Researcher: How does this 71-residue minibinder sit on its target, the [SSU ribosomal protein S18P]-alanine acetyltransferase from Syntrophobacteraceae?

Target: MVRQAEADDLERVAEIERLSFPNPWTPYYLENALKDFFLVYDDGQRVQGYLAATCRDEDYKATILKVAVHPEARGRGIASELVREALEAFHRRGIKNVDLDVKIISAGAVHLYEKFGFRIQRMVTVDVDDTSFLVMKKELEP

Starting binder: MELEYYFIERIARQYLPMAKKQGPDSVLILKLKVPEDGEEFYHVVILPAKGNELIVKVKFRDKTKEFRLPI

Structure prediction before any mutation:
Amino acid sequence: MVRQAEADDLERVAEIERLSFPNPWTPYYLENALKDFFLVYDDGQRVQGYLAATCRDEDYKATILKVAVHPEARGRGIASELVREALEAFHRRGIKNVDLDVKIISAGAVHLYEKFGFRIQRMVTVDVDDTSFLVMKKELEP
Amino acid sequence: MELEYYFIERIARQYLPMAKKQGPDSVLILKLKVPEDGEEFYHVVILPAKGNELIVKVKFRDKTKEFRLPI
């Protein structure tokens, strides 16, 4: 079940962060992210995934910052449910454009976003390590 | 055509560990290339953290912008 994140969820979110990313968000950053758009997937026993975003209602825009699922819970459609619920919430808020960036090597994430109608806008390559990021965008219908 | 600064901010955050490995007074310089801009690039300078903030300076063409990131 997808629900709004609460402060008590952040210890579990931090655990999923450490298992999913080499540069996990700090506890300080997680606490600040809660002040904006932050969803968790709770399976009735534990939080197994999350989605964080920023909403700029004055610009009718949202940016998905991260989506992650605990490794042991992957393959059950959790990331898809998080993205679906986020897009529905953005639509209810009057958001018209949703964007994000994702590393090109994260093929699963790229496929997920393409399934939801995100389109690649441009690629950005960083010189120090040749890492490429995809900037993807989806327009929401009125 | 220009990248929005919050994307540049998010990319810069990914390199915070690299900047930290060089020491507390180290400056990390990144070049962000977008194929549609040809030979041009965003010159991104990540300055050492001061307290719980980073200062990032971005130059593209004749424009310069500075912003602060919470750590």

Modeller: The binder's first strand pairs with the target backbone at T125 and D127. Its first helix lies across the target's sheet, where binder F7 touches target D99, L100, D101 and V135, and binder R10 forms a salt bridge with target D101. All structures and binding effects here are computed, not measured in a laboratory.

Researcher: Take binder mutant R13E+L32I. R13 rests on target Y29, and L32 on target V124 and V126.

Modeller: It is predicted to bind worse. E13 hydrogen-bonds to Y29, but I32 keeps only V124. Reduced hydrophobic cover may contribute, though neither mutation is isolated.

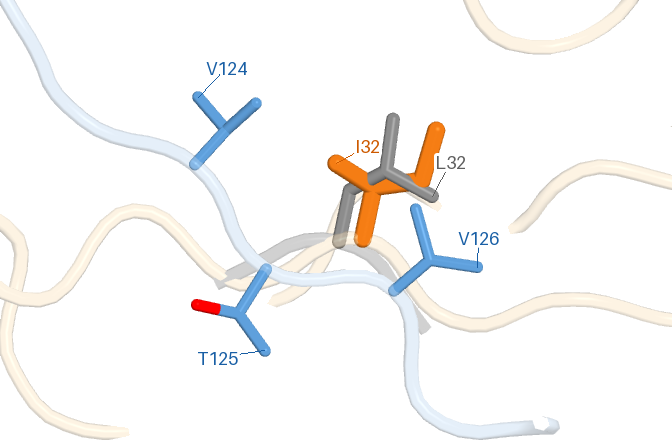
L32I beside target V124, T125 and V126, with the old side chain gray, the new one orange and target residues blue. Each close-up shows one of several predicted models, with close polar atoms joined by dashes; a bond that most other predictions lack is treated as absent in the text.

Researcher: What about I71K? The binder's last residue has a backbone hydrogen bond with target T26.

Modeller: That is computed to be unfavorable. K71 only grazes T26, and binder Y6 loses target D99, so the added charge may shift the fit.

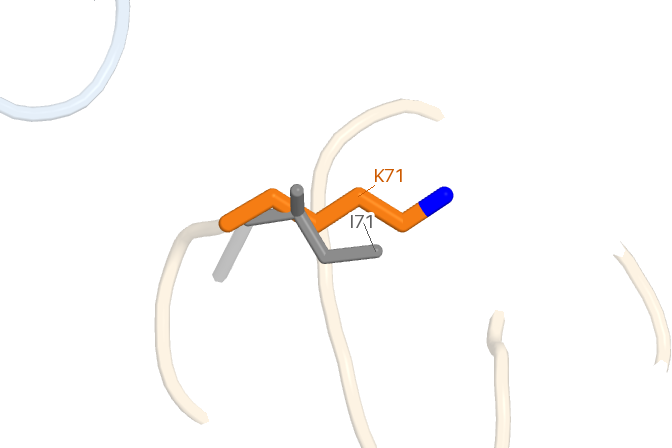
I71K, with no target residue near enough to draw.

Researcher: And P35V, where the strand's proline lies against target M123?

Modeller: This mutant is predicted to bind better and becomes the parent sequence. V35 hydrogen-bonds to M123, backbone to backbone. Proline lacks an amide hydrogen, so replacing it probably extends the strand pairing. Binder E9 also gains a hydrogen bond to target Y29.

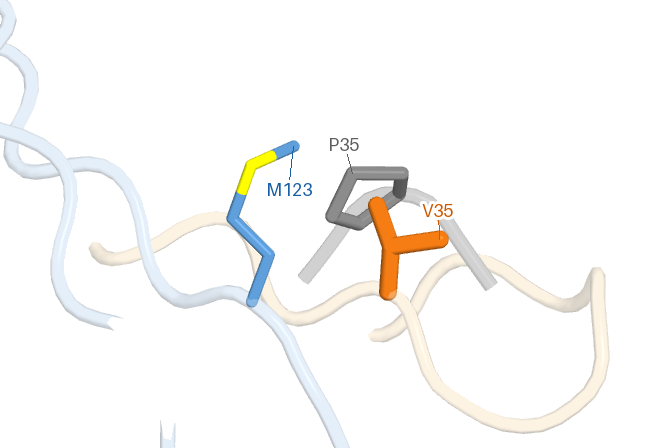
P35V beside target M123.

Researcher: In the helix, Y6 now touches target T63 and L65, and Q14 hydrogen-bonds to target K103. What does Y6E+Q14P do?

Modeller: The pair is computed to be unfavorable. E6 merely brushes target R56, and P14 target N23. Lost aromatic packing and a proline straining the helix could both matter.

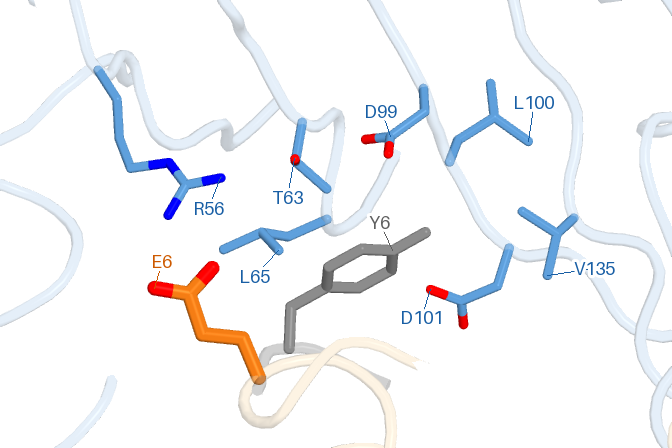
Y6E with target R56, T63, L65 and D99.

Researcher: L30Y+V35Y? L30 covers target V126 and V128, while V35 pairs with target M123.

Modeller: It is predicted to bind far worse. Those contacts survive, but binder E9 loses target Y29. The bulkier rings may disturb the seating, though the contacts don't explain so large a drop.

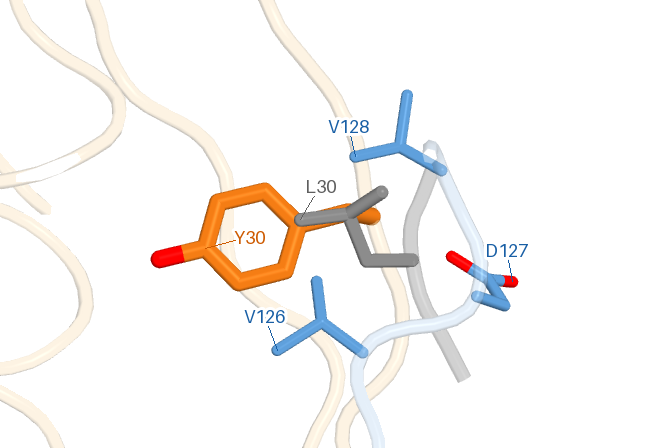
L30Y against target V126, D127 and V128.

Researcher: Y15 lies against target V126, V128 and D129, hydrogen-bonding to the last. How does Y15F fare?

Modeller: Removing the hydroxyl is computed to be unfavorable. F15 keeps all three neighbors but loses the hydrogen bond, which suggests that this bond matters.

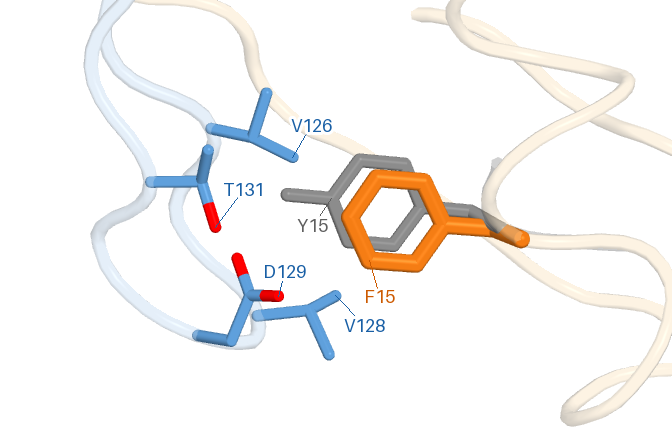
Y15F among target V126, V128, D129 and T131.

Researcher: What of I29V, at a strand position that only skims target V128?

Modeller: Predicted binding is about the same, so the parent sequence stays. V29 is equally peripheral, and the missing methyl group presumably does little.

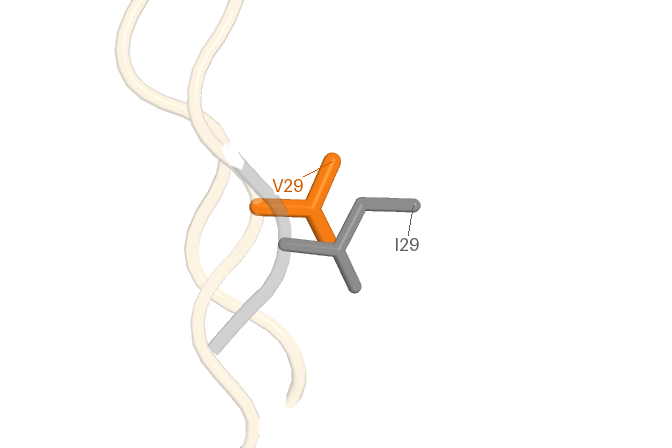
I29V, with no target residue within drawing range.

Researcher: Consider F7M+E36D. F7 nestles among target D101, V124, F133 and V135. E36 hydrogen-bonds to target Q121 and forms a salt bridge with target R122.

Modeller: Together they are computed to be strongly unfavorable. M7 loses D101 and F133, while the shorter D36 keeps the salt bridge but loses Q121. A flexible methionine may replace the ring poorly, but either mutation could be responsible.

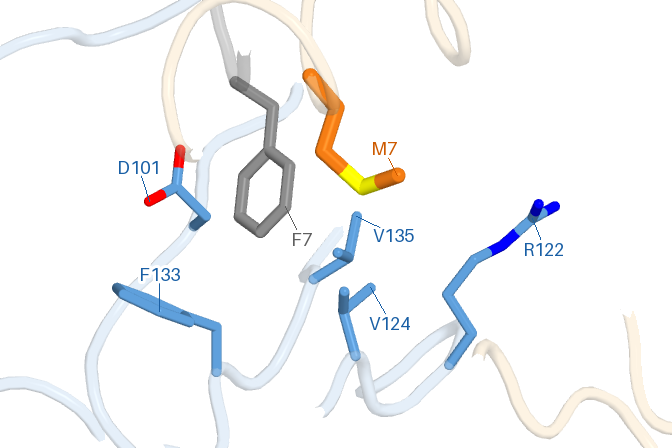
F7M with target D101, R122, V124, F133 and V135.

Researcher: And Y15H+E36R, changing the tyrosine on target V126, V128 and D129 and the glutamate on target Q121 and R122?

Modeller: That mutant is predicted to bind far worse. H15 hydrogen-bonds to D129 but leaves both valines, and R36 puts a positive charge beside R122. Lost packing and repulsion are both plausible causes.

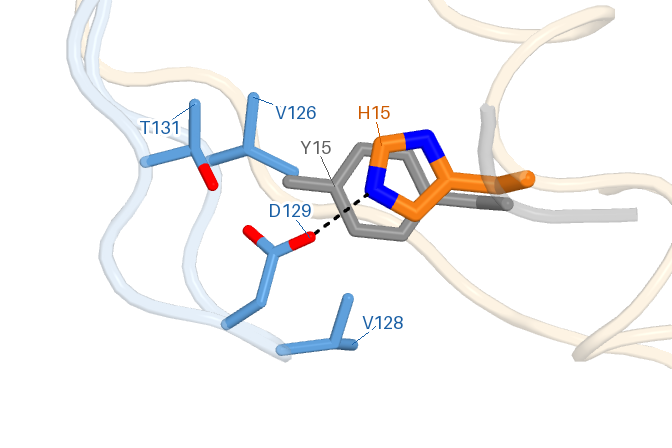
Y15H near target V126, V128 and D129.

Researcher: E4 forms a salt bridge with target K61 but sits near the like-charged target D99. What happens with E4F?

Modeller: The swap is computed to be unfavorable. F4 makes only glancing contact with target R122. The salt bridge apparently outweighs any repulsion from D99.

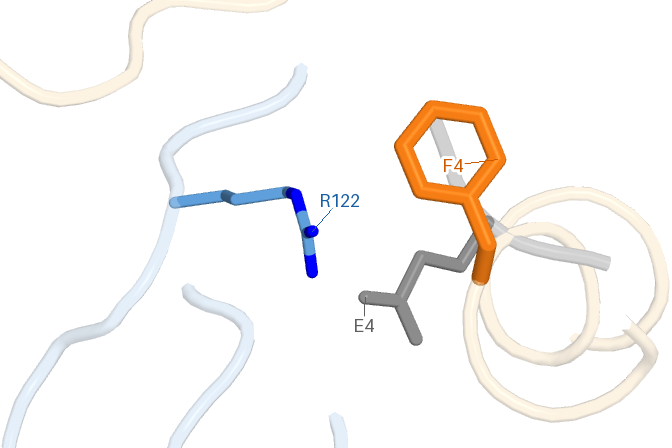
E4F near target R122, with the old binder overlaid on the new pose.

Researcher: How about F7A, at the ring touching target D101, V124, F133 and V135?

Modeller: Alanine is predicted to bind far worse. It reaches only V135. This single mutation points to the large ring as an anchor on the target's sheet.

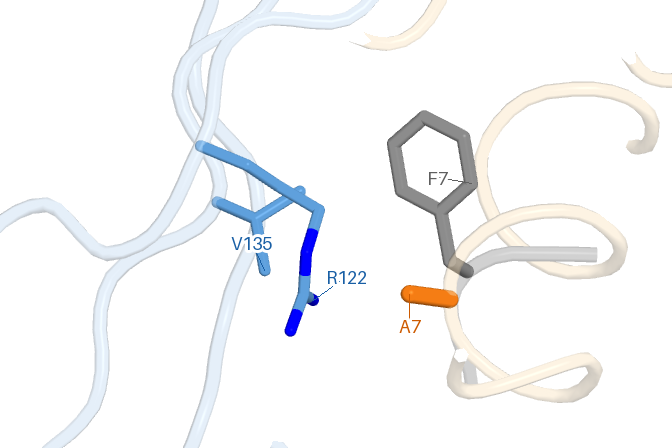
F7A near target R122 and V135, with the old binder overlaid on the new pose.

Researcher: I11L? That helix residue leans on target F133.

Modeller: It is computed to be neutral and is not kept. L11 still touches F133, as might be expected of a similarly sized hydrophobic side chain.

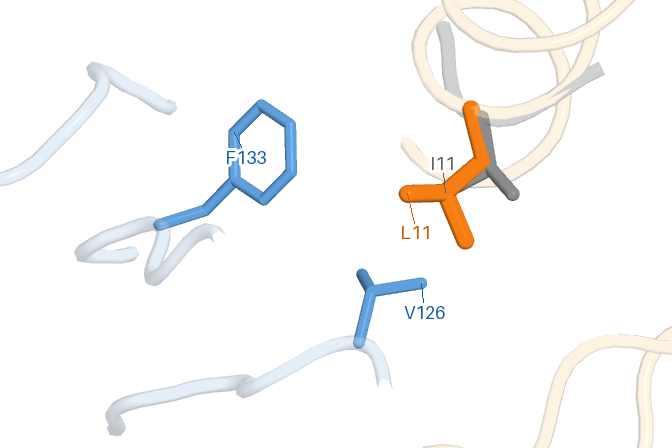
I11L beside target V126 and F133.

Researcher: What about L3V+Y15H? L3 hardly reaches target R122 and V124, whereas Y15 engages target V126, V128 and D129.

Modeller: The combination is computed to be strongly unfavorable. V3 has no lasting contact, and H15 keeps V126 and the D129 hydrogen bond but loses V128. Both histidine mutants hint that the smaller ring covers too little, although each carries a second mutation.

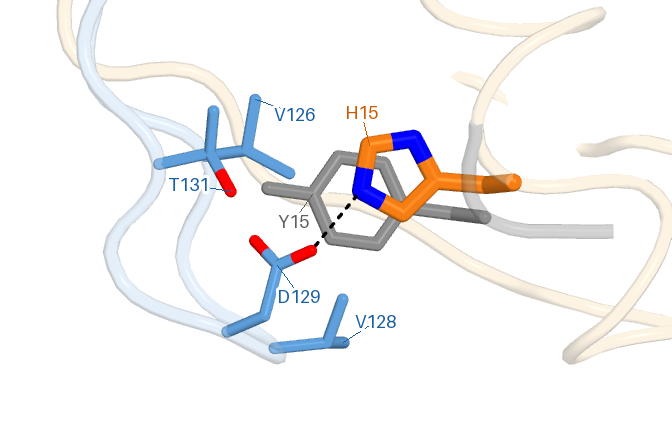
Y15H alongside target V126, V128, D129 and T131.

Researcher: Back at the isoleucine on target F133, what does I11F give?

Modeller: A design predicted to bind worse. F11 adds target D101, V124 and V135, but binder F7 loses D101. The two rings probably compete for one patch.

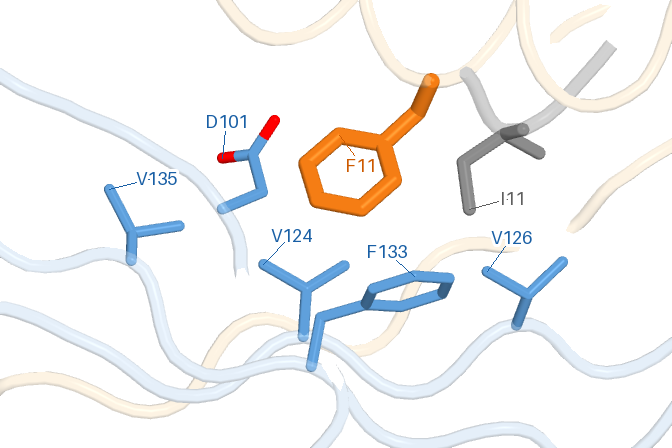
I11F among target D101, V124, F133 and V135.

Researcher: And Q14E+V27D? Q14 hydrogen-bonds to target K103, while V27, in a loop, has no consistent target contact.

Modeller: This pair is computed to be favorable, and both mutations join P35V in the parent sequence. E14 forms a salt bridge with K103 and touches target F133, while D27 stays off the interface. The charge pair is the likelier reason, but its effect isn't isolated.

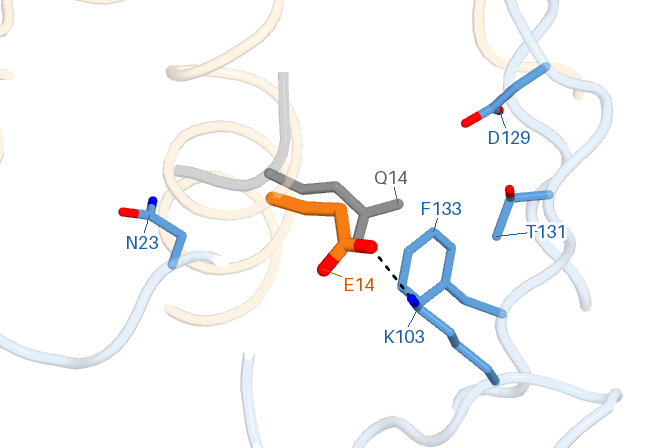
Q14E with target N23, K103 and F133.

Researcher: What does V35P do here, given the valine's backbone bond to target M123?

Modeller: With proline restored, the design is predicted to bind far worse. P35 touches M123 without that bond, supporting the strand-pairing explanation.

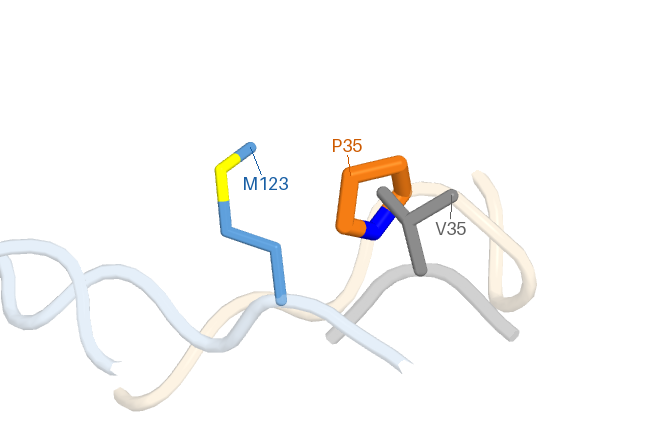
V35P beside target M123.

Researcher: Next door, V34 sits against target R122 and V124. How does V34F fare?

Modeller: It is computed to be unfavorable. F34 keeps both partners, while binder P70 loses target Y29. The contacts give no clear cause, though extra bulk may nudge the binder.

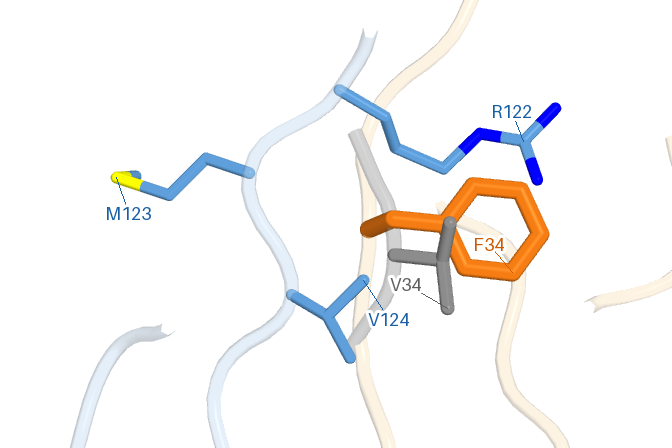
V34F against target R122, M123 and V124.

Researcher: I71M? In this parent sequence, I71 only brushes target T26 and Y29.

Modeller: Predicted binding is essentially unchanged, and isoleucine stays. M71 just grazes T26. This end seems to tolerate another nonpolar residue more readily than lysine, though the parent sequences differ.

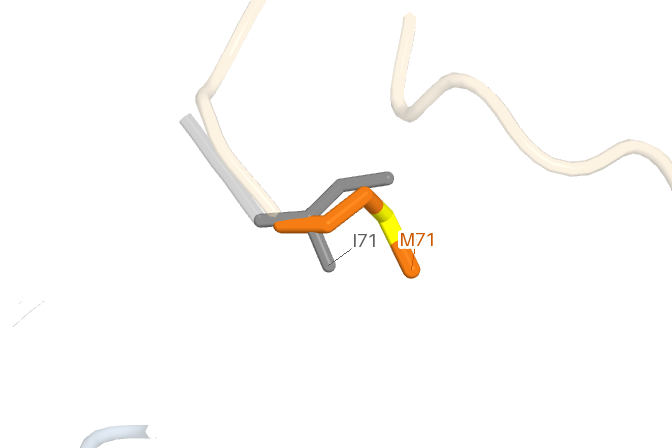
I71M, with no target residue close enough to show.

Researcher: What about P17Y+P70R? P17 touches target N23, and P70 target Y29.

Modeller: The mutant is predicted to bind worse. Y17 scarcely reaches N23, R70 moves to target Y28, and binder E9 also loses target Y29. Looser contact around Y29 may be the cost, but either mutation could contribute.

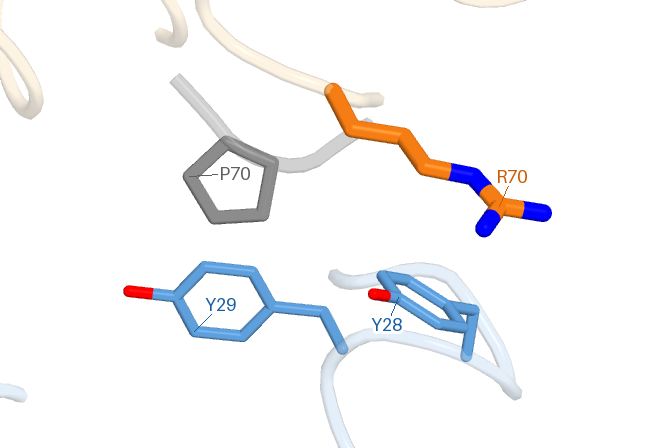
P70R near target Y28 and Y29.

Researcher: Which design comes out best overall?

Modeller: P35V+Q14E+V27D, which has a confidently modelled interface and is predicted to bind far better than the start.

Final binder: MELEYYFIERIAREYLPMAKKQGPDSDLILKLKVVEDGEEFYHVVILPAKGNELIVKVKFRDKTKEFRLPI

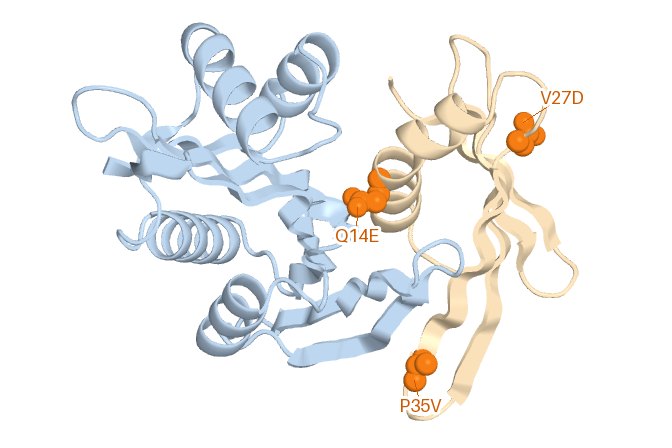
The final complex, with the target pale blue, the binder pale orange and the side chains changed by P35V+Q14E+V27D as orange spheres.

Researcher: So what does this target want from a binder?

Modeller: The predictions favor a strand whose backbone pairs with target D127, T125 and M123 through binder positions 31, 33 and 35, with valine preferred to proline at 35. Moderately sized hydrophobic residues, binder L30, L32 and V34, cover target V124, V126 and V128.

On the helix, they favor a large ring at binder position 7, an aliphatic residue such as isoleucine or leucine at 11, and tyrosine at 15, which supplies both packing and a hydrogen bond to target D129. Complementary charges surround this core: binder E4 meets target K61, binder R10 target D101, binder E14 target K103, and binder E36 target R122.

They argue against shrinking binder F7, removing the hydroxyl of Y15, or placing phenylalanine at 4, 11 or 34. Less certainly, because the evidence comes from paired mutations, they also disfavor proline at 14, histidine at 15, tyrosines at 30 and 35, and a positive charge facing target R122.